# Editing an antibody against a Wallemia SH3 domain-containing protein

Target sequence: MDLNIKDFAYNSADERYRGVYSNVASSVKTMLYDFEPENESELGVKQGQLVFIVDEFTQGWVVARRFKWFNARDDYELESVQGIIPFSYIDWEFSL

Starting antibody Fv, heavy and light variable domains: VH: QVQLQQSGADLVRPGASVKLSCTASGFTIKIRFIHWVKQRPEQGLEWIGRIDLITGETKYAPKFQDKATLTADTSSNTAYLQLSSLTSEDTAVYYCGRAAGLDSWGQGTTLTVSS VL: DIVMTQSQKLMSTSVGDRVSITCKASQIVDNMLAWYQQKPGQSPKPLIYLASKRHTGVPDRFTGSGSGTDFTLTINNVQSDDLADYFCLQLGFDPSTFGAGTKLELK

The two are predicted to dock like this:
């Protein structure tokens, strides 16, 4: 499910994200469960889907982006939309 | 409970640089993202940027891109804010905080730039 | 940048009153809005996240409401310990931006 919190919410990684994600492996995790968003700030994801960890939010929430496609640590593209997902739904043991 | 301990107050001359520190500690919580905020009485609170203590990845507010440099020492759970080419406009209290929601704050570091 | 406007800089109240502090965003930020309390000489303390959710340890008399652009922090049964500055913060767009604050004082 691709829930678009806001089309205008964040610029893509074209200008701001390209140079800043040099060690993407530590930021890529997979989902333990499906998460169905209940409001516009929440990011819809499926069990086993790769997500990119953007930040911790607060009170058990994490800011993340979905991958548009992922080939390798230096060869991927993130979706422009970001949103929050529950901390406990993320497989923190996952490593690329 | 996360605790953020910041370096002490500093008095510096215009044109110099300064490096402020923020050390995170807690019983069971792994600290990853540290955010920095500037507070001046007349201009209020301004978000400076954040650093990922695991990867070293940074993000800055456009206003601070040429003023601030965020670094980290992951082994000591310490984030650093370096401010360059200091002017009187840099006189402020600087806070570090945990996560985008700033759910824990350091005690603040007062920086005074004296002409 | 998103401008966060707290139209009342100073509000006078009495212990036991209900007060409402407002915050308006210059663009829609959905529920990505937080509230903080700051007393003189202290760092800010978190009160509300996601517009309406209370942080752990925050008394029930503090409630957050609103979505989109218009947000309100309501303090029911004001106590003397609630006299402080109150700030909103939007987290929907980079850079995150704060309101200028509202000071709550006794009449």
């Amino acid at each position: 499910m691709d829930l678009n919190i806001k089309d205008f919410a964040y610029n893509s990684a074209d200008e701001r994200y390209r140079g800043v994600y040099s060690n993407v492996a530590s930021s890529v995790k997979t989902m333990l469960y499906d998460f169905e968003p209940e409001n516009e700030s929440e990011l819809g994801v499926k069990q086993g889907q790769l997500v990119f960890i953007v930040d911790e939010f607060t009170q058990g929430w994490v800011v993340a982006r979905r991958f548009k496609w992922f080939n390798a640590r230096d060869d991927y593209e993130l979706e422009s939309v970001q949103g929050i997902i529950p901390f406990s739904y993320i497989d923190w043991e996952f490593s690329l | 409970q996360v605790q953020l301990q910041q370096s002490g107050a500093d008095l510096v001359r215009p044109g110099a640089s300064v490096k402020l520190s923020c050390t995170a500690s807690g019983f069971t919580i792994k600290i990853r993202f540290i955010h920095w905020v500037k507070q001046r009485p007349e201009q209020g609170l301004e978000w400076i940027g954040r650093i990922d203590l695991i990867t070293g990845e940074t993000k800055y507010a456009p206003k601070f891109q040429d003023k601030a440099t965020l670094t980290a020492d992951t082994s000591s759970n310490t984030a650093y804010l370096q401010l360059s080419s200091l002017t009187s406009e840099d006189t402020a209290v600087y806070y570090c905080g945990r996560a985008a929601g700033l759910d824990s704050w350091g005690q603040g570091t007062t920086l005074t730039v004296s002409s | 940048d998103i401008v966060m406007t707290q139209s009342q800089k100073l509000m006078s109240t009495s212990v036991g009153d209900r007060v409402s502090i407002t915050c308006k965003a210059s663009q829609i930020v959905d529920n990505m809005l937080a509230w903080y309390q700051q007393k003189p000489g202290q760092s800010p303390k978190p009160l509300i996240y996601l517009a309406s959710k209370r942080h752990t340890g925050v008394p029930d008399r503090f409630t957050g409401s609103g979505s989109g652009t218009d947000f309100t922090l309501t303090i029911n049964n004001v106590q003397s310990d609630d006299l402080a500055d109150y700030f909103c913060l939007q987290l929907g767009f980079d850079p995150s931006t704060f309101g200028a604050g509202t000071k709550l004082e006794l009449k």

The target was an SH3 domain-containing protein from Wallemia, possibly just one domain of it. All structures and effects on binding described here came from a prediction model, not from the bench. Residues were numbered sequentially along each chain.

The site centred on a target strand running from Ile53 to Thr58. The heavy chain faced its acidic Asp55 and Glu56 and reached the target's helical Ser26 and Ser27. The light chain covered target Phe57 and the loop residues Glu40, Ser41 and Gln59.

## 1. Heavy-chain K59V and light-chain I28V

Together, these edits rendered the antibody a more potent binder in the prediction. Neither position held a steady target contact before or after, so although the pose shifted, the contacts did not explain the gain. This mutant became the working design.

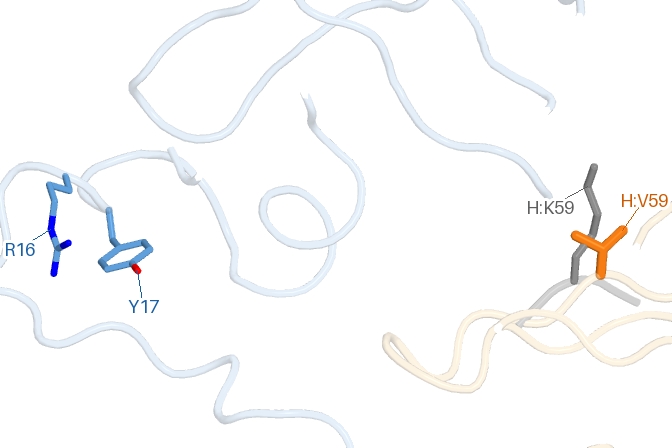
Heavy-chain K59V with target Arg16 and Tyr17, the old side chain in gray, the new in orange and target residues in blue. Only one of the repeated predictions is pictured each time, with dashes for its possible hydrogen bonds; the description keeps to bonds found in a majority of the models.

## 2. Heavy-chain R32Q

With R32Q, predicted binding was down against the working design. The CDR-H1 arginine had hydrogen-bonded to the backbone of target Ser26, whereas glutamine, perhaps too short, found no lasting partner. As the pose moved, heavy-chain Phe33 lost its packing against target Ile53 and Glu56, and heavy-chain Arg50 lost its bond to the target's Val54 backbone. Arginine stayed.

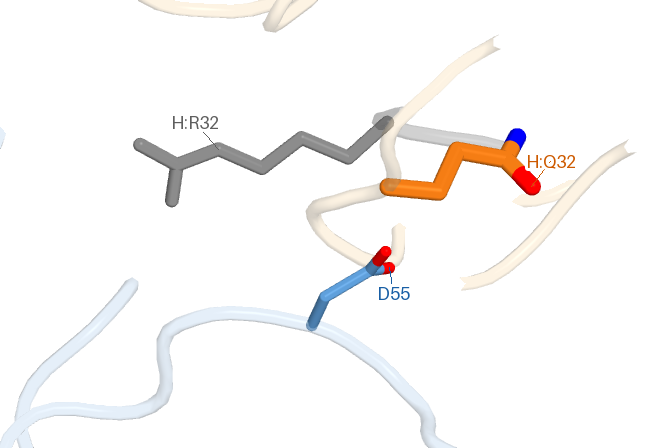
Heavy-chain R32Q with target Asp55, the old binder laid onto the new pose.

## 3. Light-chain D30K

Once D30K was introduced, the modelled interaction strengthened. The CDR-L1 aspartate had rested against target Glu40, putting like charges close together. Lysine kept the packing without the repulsion, which may have helped in this background, though the pose also shifted and light-chain His55 lost its hydrogen bond to target Gln59. The edit was carried forward.

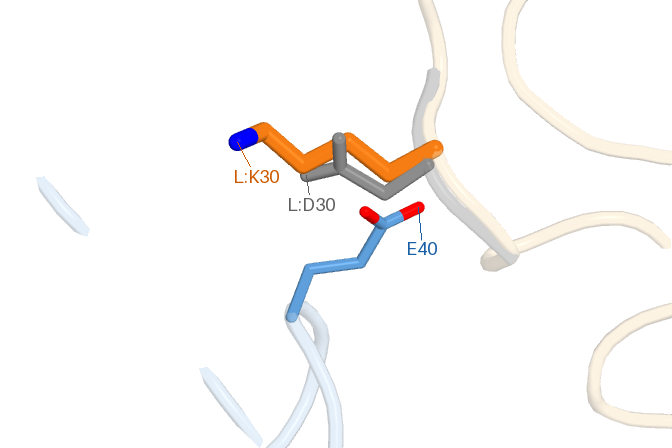
Light-chain D30K with target Glu40, the old binder laid onto the new pose.

## 4. Heavy-chain D103P and light-chain L50I

The model suggested that this pair left affinity far lower than before. In CDR-H3, proline still lay against target Thr58 but could not supply the aspartate's hydrogen bond. In CDR-L2, isoleucine kept the leucine's contacts with target Phe57 and Ile84 and added Ser41. The shifted pose also broke the salt bridge between heavy-chain Arg50 and target Asp55. The polar losses plausibly outweighed the added packing, and both edits were dropped.

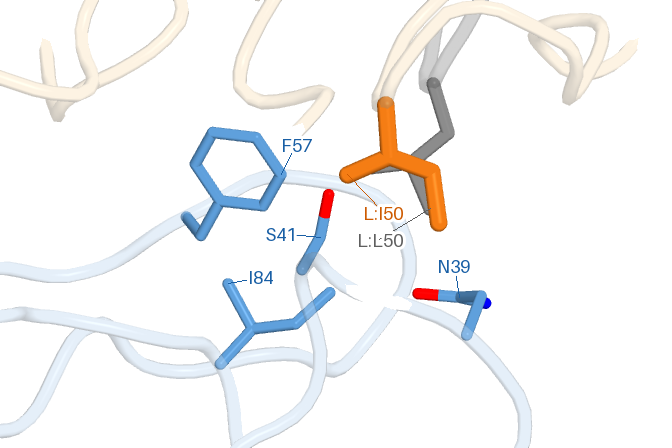
Light-chain L50I with target Asn39, Ser41, Phe57 and Ile84.

## 5. Heavy-chain R98S

Relative to the working design, R98S greatly weakened the predicted association. This CDR-H3 arginine had formed a salt bridge with target Glu56, which a short, neutral serine could not reproduce. That was the likely cause, but the mutant could not be placed reliably enough to read its contacts. Arginine was retained.

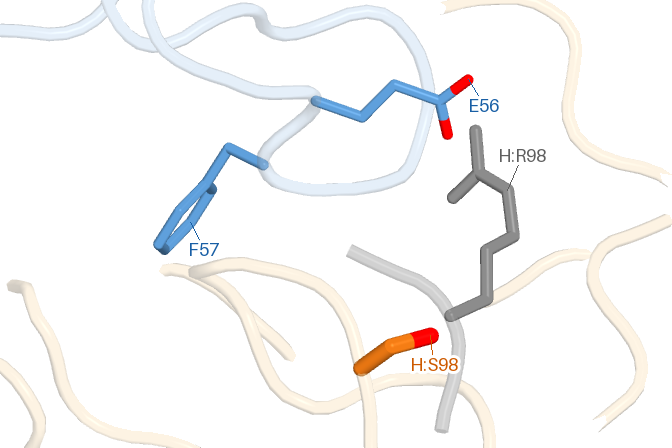
Heavy-chain R98S with target Glu56 and Phe57.

## 6. Heavy-chain D103L and light-chain Y49L

These edits were predicted to render the antibody much less potent at binding. The aspartate had hydrogen-bonded to target Thr58, while the framework tyrosine had lain across target Phe57, Thr58 and Gln59. Leucine offered neither a polar group nor a broad ring, so either loss could have mattered. The mutant's pose was too uncertain to say more, and it was discarded.

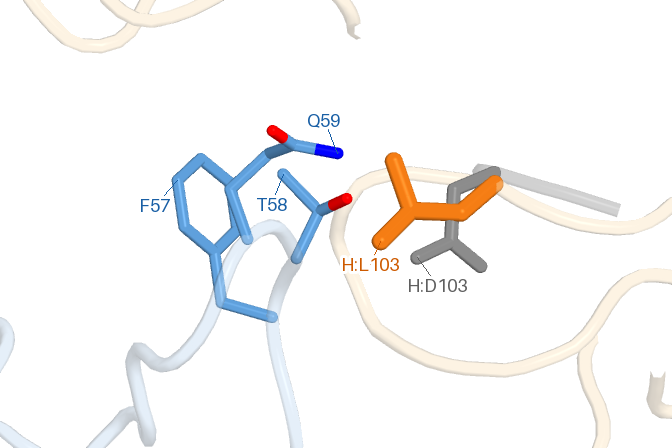
Heavy-chain D103L with target Phe57, Thr58 and Gln59, the mutant laid onto the earlier design's pose.

## 7. Light-chain K30P and N31R

Computed binding fell with these neighbouring CDR-L1 edits. Lysine had packed against target Glu40 and asparagine had hydrogen-bonded to target Ser41, but their replacements only grazed those residues. Light-chain Thr56 also lost its bond to target Gln59. A positive charge near the acidic loop was apparently no substitute for a close fit, and neither edit was kept.

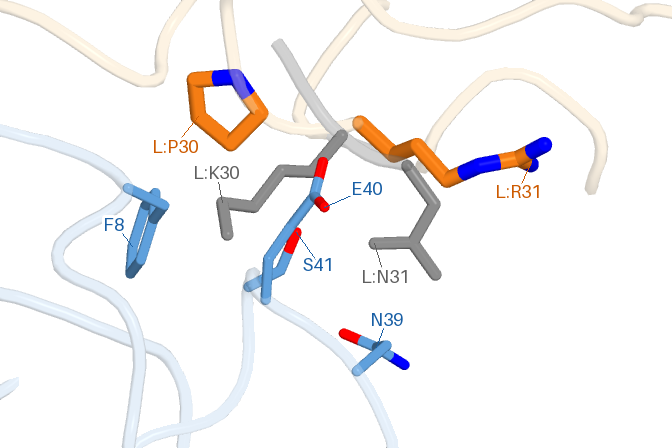
Light-chain K30P and N31R with target Phe8, Asn39, Glu40 and Ser41.

## 8. Heavy-chain V59I and light-chain L91Y

Once these edits were made, the modelled interaction weakened sharply. The CDR-L3 tyrosine met target Phe57, as leucine had, and added a backbone hydrogen bond with target Gln82, while the isoleucine reached target Asn11. In the altered pose, however, heavy-chain Arg50 lost its salt bridge to target Asp55 and heavy-chain Asp103 its bond to target Thr58. The bulkier ring may have displaced the antibody, though it was not tested alone. The working design stood.

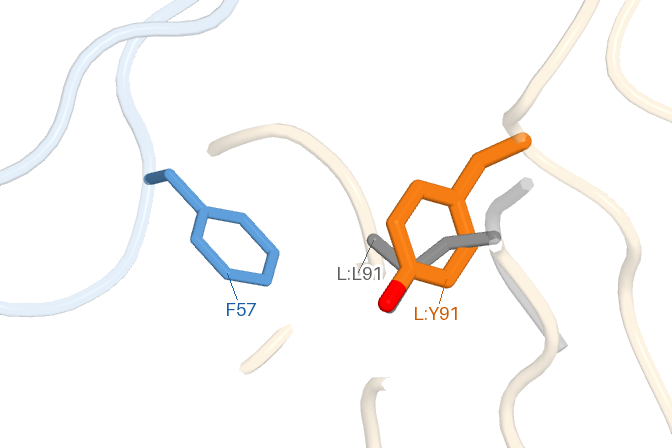
Light-chain L91Y with target Phe57.

## 9. Heavy-chain F33R

The model put affinity far lower after F33R. The CDR-H1 ring had spanned target Ile53 through Glu56. Arginine hydrogen-bonded to the target's Val54 backbone but packed only against Val54 and Asp55, and heavy-chain Arg50 again lost its salt bridge. Despite its acidity, this stretch seemed to prefer a flat aromatic cover to another positive charge. Phenylalanine stayed.

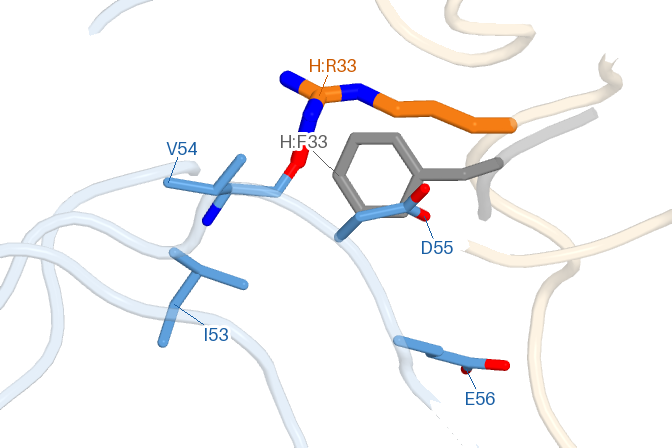
Heavy-chain F33R with target Ile53, Val54, Asp55 and Glu56.

## 10. Heavy-chain R32N and A99G

Compared with the working design, this pair greatly weakened the computed association. Asparagine lost the arginine's hydrogen bonds to target Ser26 and Ser27, echoing the earlier glutamine. The CDR-H3 alanine had nestled against target Glu56 and Phe57, whereas glycine, lacking the methyl group, only brushed Asp55 and Glu56. The heavy-chain Arg50 salt bridge went too. Both shorter residues probably contributed, and neither was adopted.

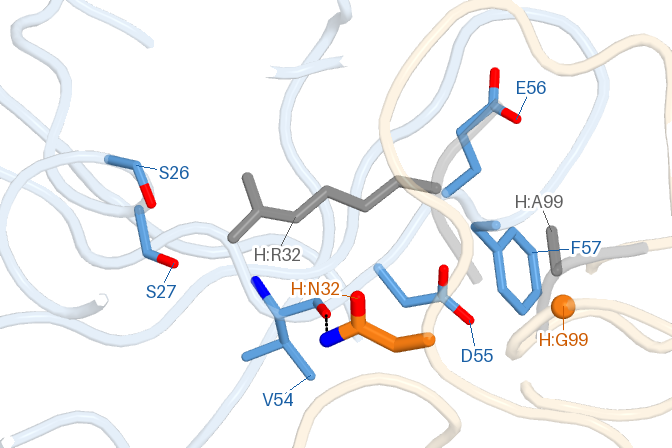
Heavy-chain R32N and A99G with target Ser26, Ser27 and Val54 through Phe57.

## 11. Light-chain V28I and L91Q

These edits rendered the antibody a more potent binder, according to the model. V28I restored the starting isoleucine, still without a steady target contact. Glutamine sat against target Phe57 just as leucine had, so a polar side chain of similar size could serve there. No new contact explained the gain, and neither edit could take sole credit. Both entered the working design.

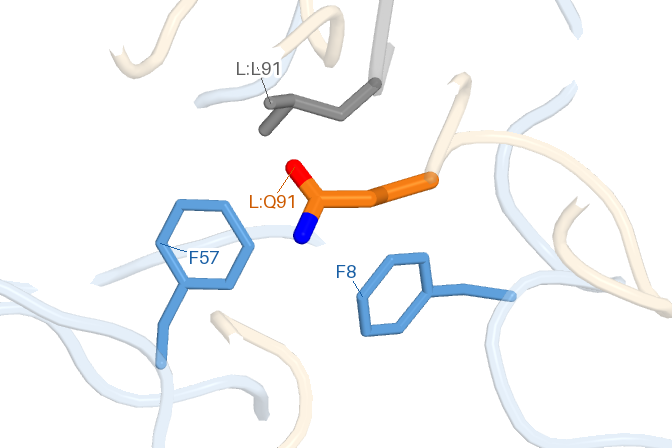
Light-chain L91Q with target Phe8 and Phe57.

## 12. Heavy-chain R98I and D103S

Predicted binding was far down with this CDR-H3 pair. Isoleucine gave up the arginine's salt bridge to target Glu56 and its hydrogen bond to the target's Phe57 backbone. Serine scarcely reached target Thr58, to which aspartate had bonded, and heavy-chain Arg50 lost its salt bridge. As in earlier mutants, these charged side chains appeared to anchor the loop. Both edits were rejected.

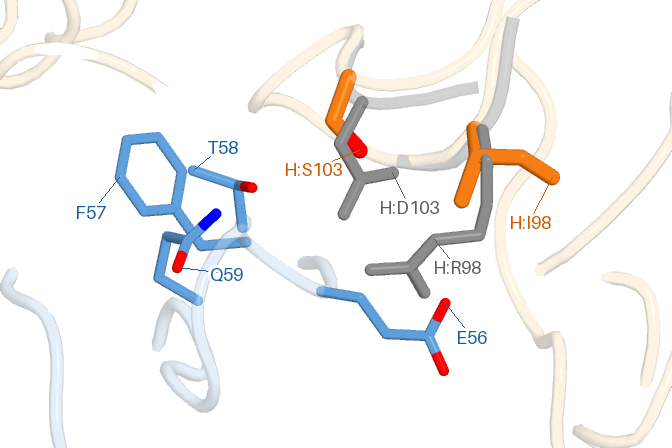
Heavy-chain R98I and D103S with target Glu56, Phe57, Thr58 and Gln59.

## 13. Light-chain K30D

Once K30D restored the starting aspartate, the modelled interaction persisted essentially unaltered. The pose shifted, and lysine's packing against target Glu40 gave way to a close approach of like charges. The contacts did not explain why reversing an earlier gain cost so little; any benefit of lysine presumably depended on the surrounding sequence or pose. The working design kept lysine.

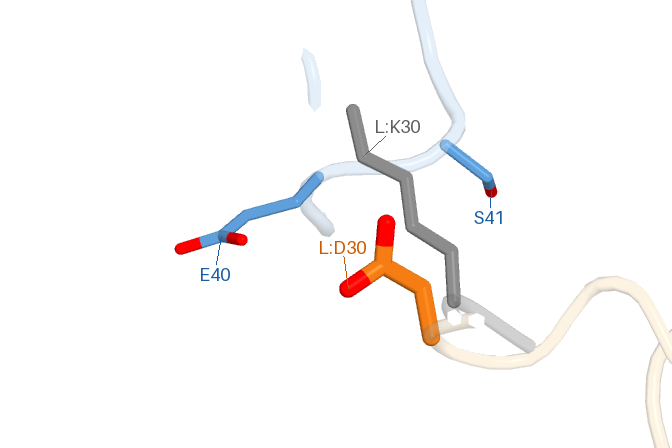
Light-chain K30D with target Glu40 and Ser41, the old binder laid onto the new pose.

## 14. Heavy-chain G101A

The model suggested that G101A left affinity lower than before. This CDR-H3 glycine had only skimmed the target strand. Alanine pressed against target Phe57 and Thr58, and heavy-chain Ala100 gained contact with the same Phe57, so lost contacts were not the explanation. Perhaps the methyl group crowded the interface or restricted the loop's backbone. Glycine remained.

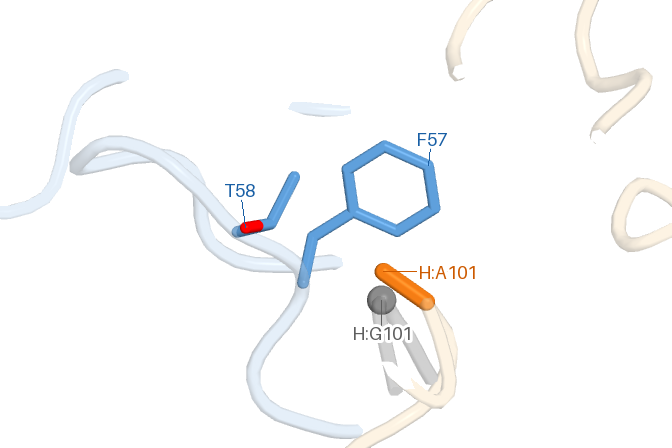
Heavy-chain G101A with target Phe57 and Thr58.

## 15. Heavy-chain I54V and A100T

Relative to the working design, these edits weakened the predicted association. In CDR-H2, valine lost a faint contact with target Ser26. Threonine kept the alanine's backbone hydrogen bonds to target Asp55 and Glu56, adding a further bond to Asp55 and packing against target Phe57 and Val63. Yet heavy-chain Phe33 came away from target Val54 and heavy-chain Arg50 lost its salt bridge, suggesting that the local gains came at their neighbours' expense. Neither edit was kept.

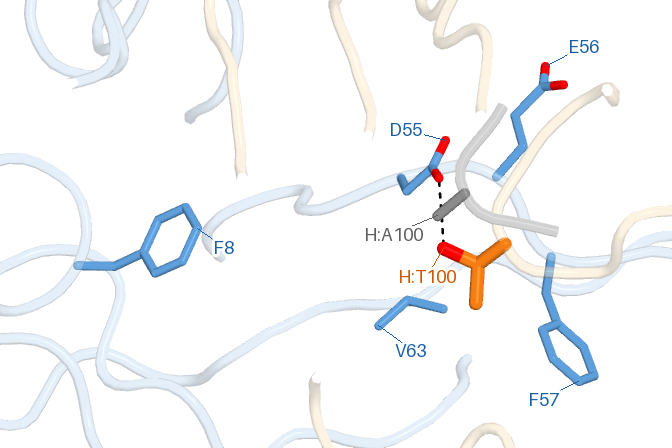
Heavy-chain A100T with target Phe8, Asp55, Glu56, Phe57 and Val63.

## 16. Heavy-chain H35Y and light-chain D94G

This pair was predicted to render the antibody less potent at binding. The CDR-H1 tyrosine hydrogen-bonded to target Asp55, as histidine had, and also packed against it. The CDR-L3 position had no steady contact either way. The pose shifted, but the contacts offered no clear reason for the decline, and the mutant was set aside.

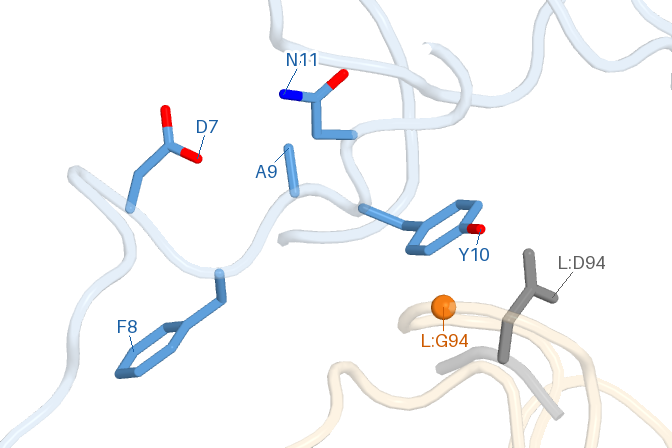
Light-chain D94G with target Asp7, Phe8, Ala9, Tyr10 and Asn11.

## 17. Heavy-chain A100P

With A100P, computed binding dropped far below that of the working design. Alanine had used its backbone to bond with target Asp55 and with the main chain of target Glu56. Proline made only glancing contact with target Phe57, probably because its ring removes the amide hydrogen and constrains the loop. Heavy-chain Arg50 lost its salt bridge, and light-chain Gln91 its contact with target Phe57. Alanine stayed.

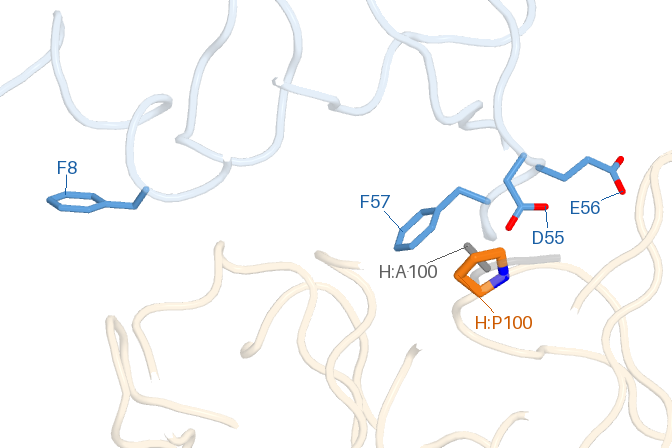
Heavy-chain A100P with target Phe8, Asp55, Glu56 and Phe57.

## The final design

The best design was mutant 11, which differed from the start by heavy-chain K59V and light-chain D30K and L91Q. It was predicted to bind far better than the starting antibody, with a confidently modelled interface.

Final sequence: VH: QVQLQQSGADLVRPGASVKLSCTASGFTIKIRFIHWVKQRPEQGLEWIGRIDLITGETVYAPKFQDKATLTADTSSNTAYLQLSSLTSEDTAVYYCGRAAGLDSWGQGTTLTVSS VL: DIVMTQSQKLMSTSVGDRVSITCKASQIVKNMLAWYQQKPGQSPKPLIYLASKRHTGVPDRFTGSGSGTDFTLTINNVQSDDLADYFCLQQGFDPSTFGAGTKLELK

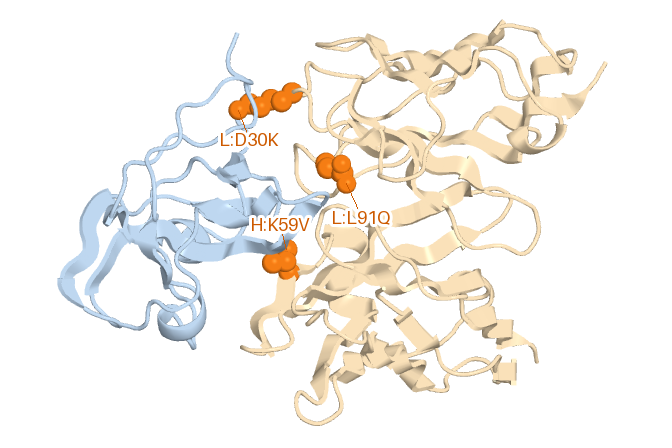
The final complex, with the target in pale blue, the binder in pale orange and side chains that differ from the start as orange spheres.

## What this target wants from a binder

The predictions favored precise polar partners along the target strand: heavy-chain Arg50 and His35 for target Asp55, heavy-chain Arg98 for target Glu56, and heavy-chain Asp103 for target Thr58. They also favored a long arginine at heavy-chain 32 to reach the helix, an aromatic ring at heavy-chain 33, and a compact Ala-Ala-Gly at heavy-chain 99 to 101, with its backbone free to hydrogen-bond.

On the light chain, the favored arrangement set Met32, Leu50 and Gln91 around target Phe57, Tyr49 against target Thr58 and Gln59, and Asn31 beside target Ser41. The preference for lysine at light-chain 30 depended on context.

The predictions argued against shortening the charged anchors, adding proline to contact loops or enlarging the small CDR-H3 residues. Extra contacts alone were a poor guide: every mutant seen to lose the salt bridge from heavy-chain Arg50 to target Asp55 was predicted to bind worse, whatever it gained elsewhere.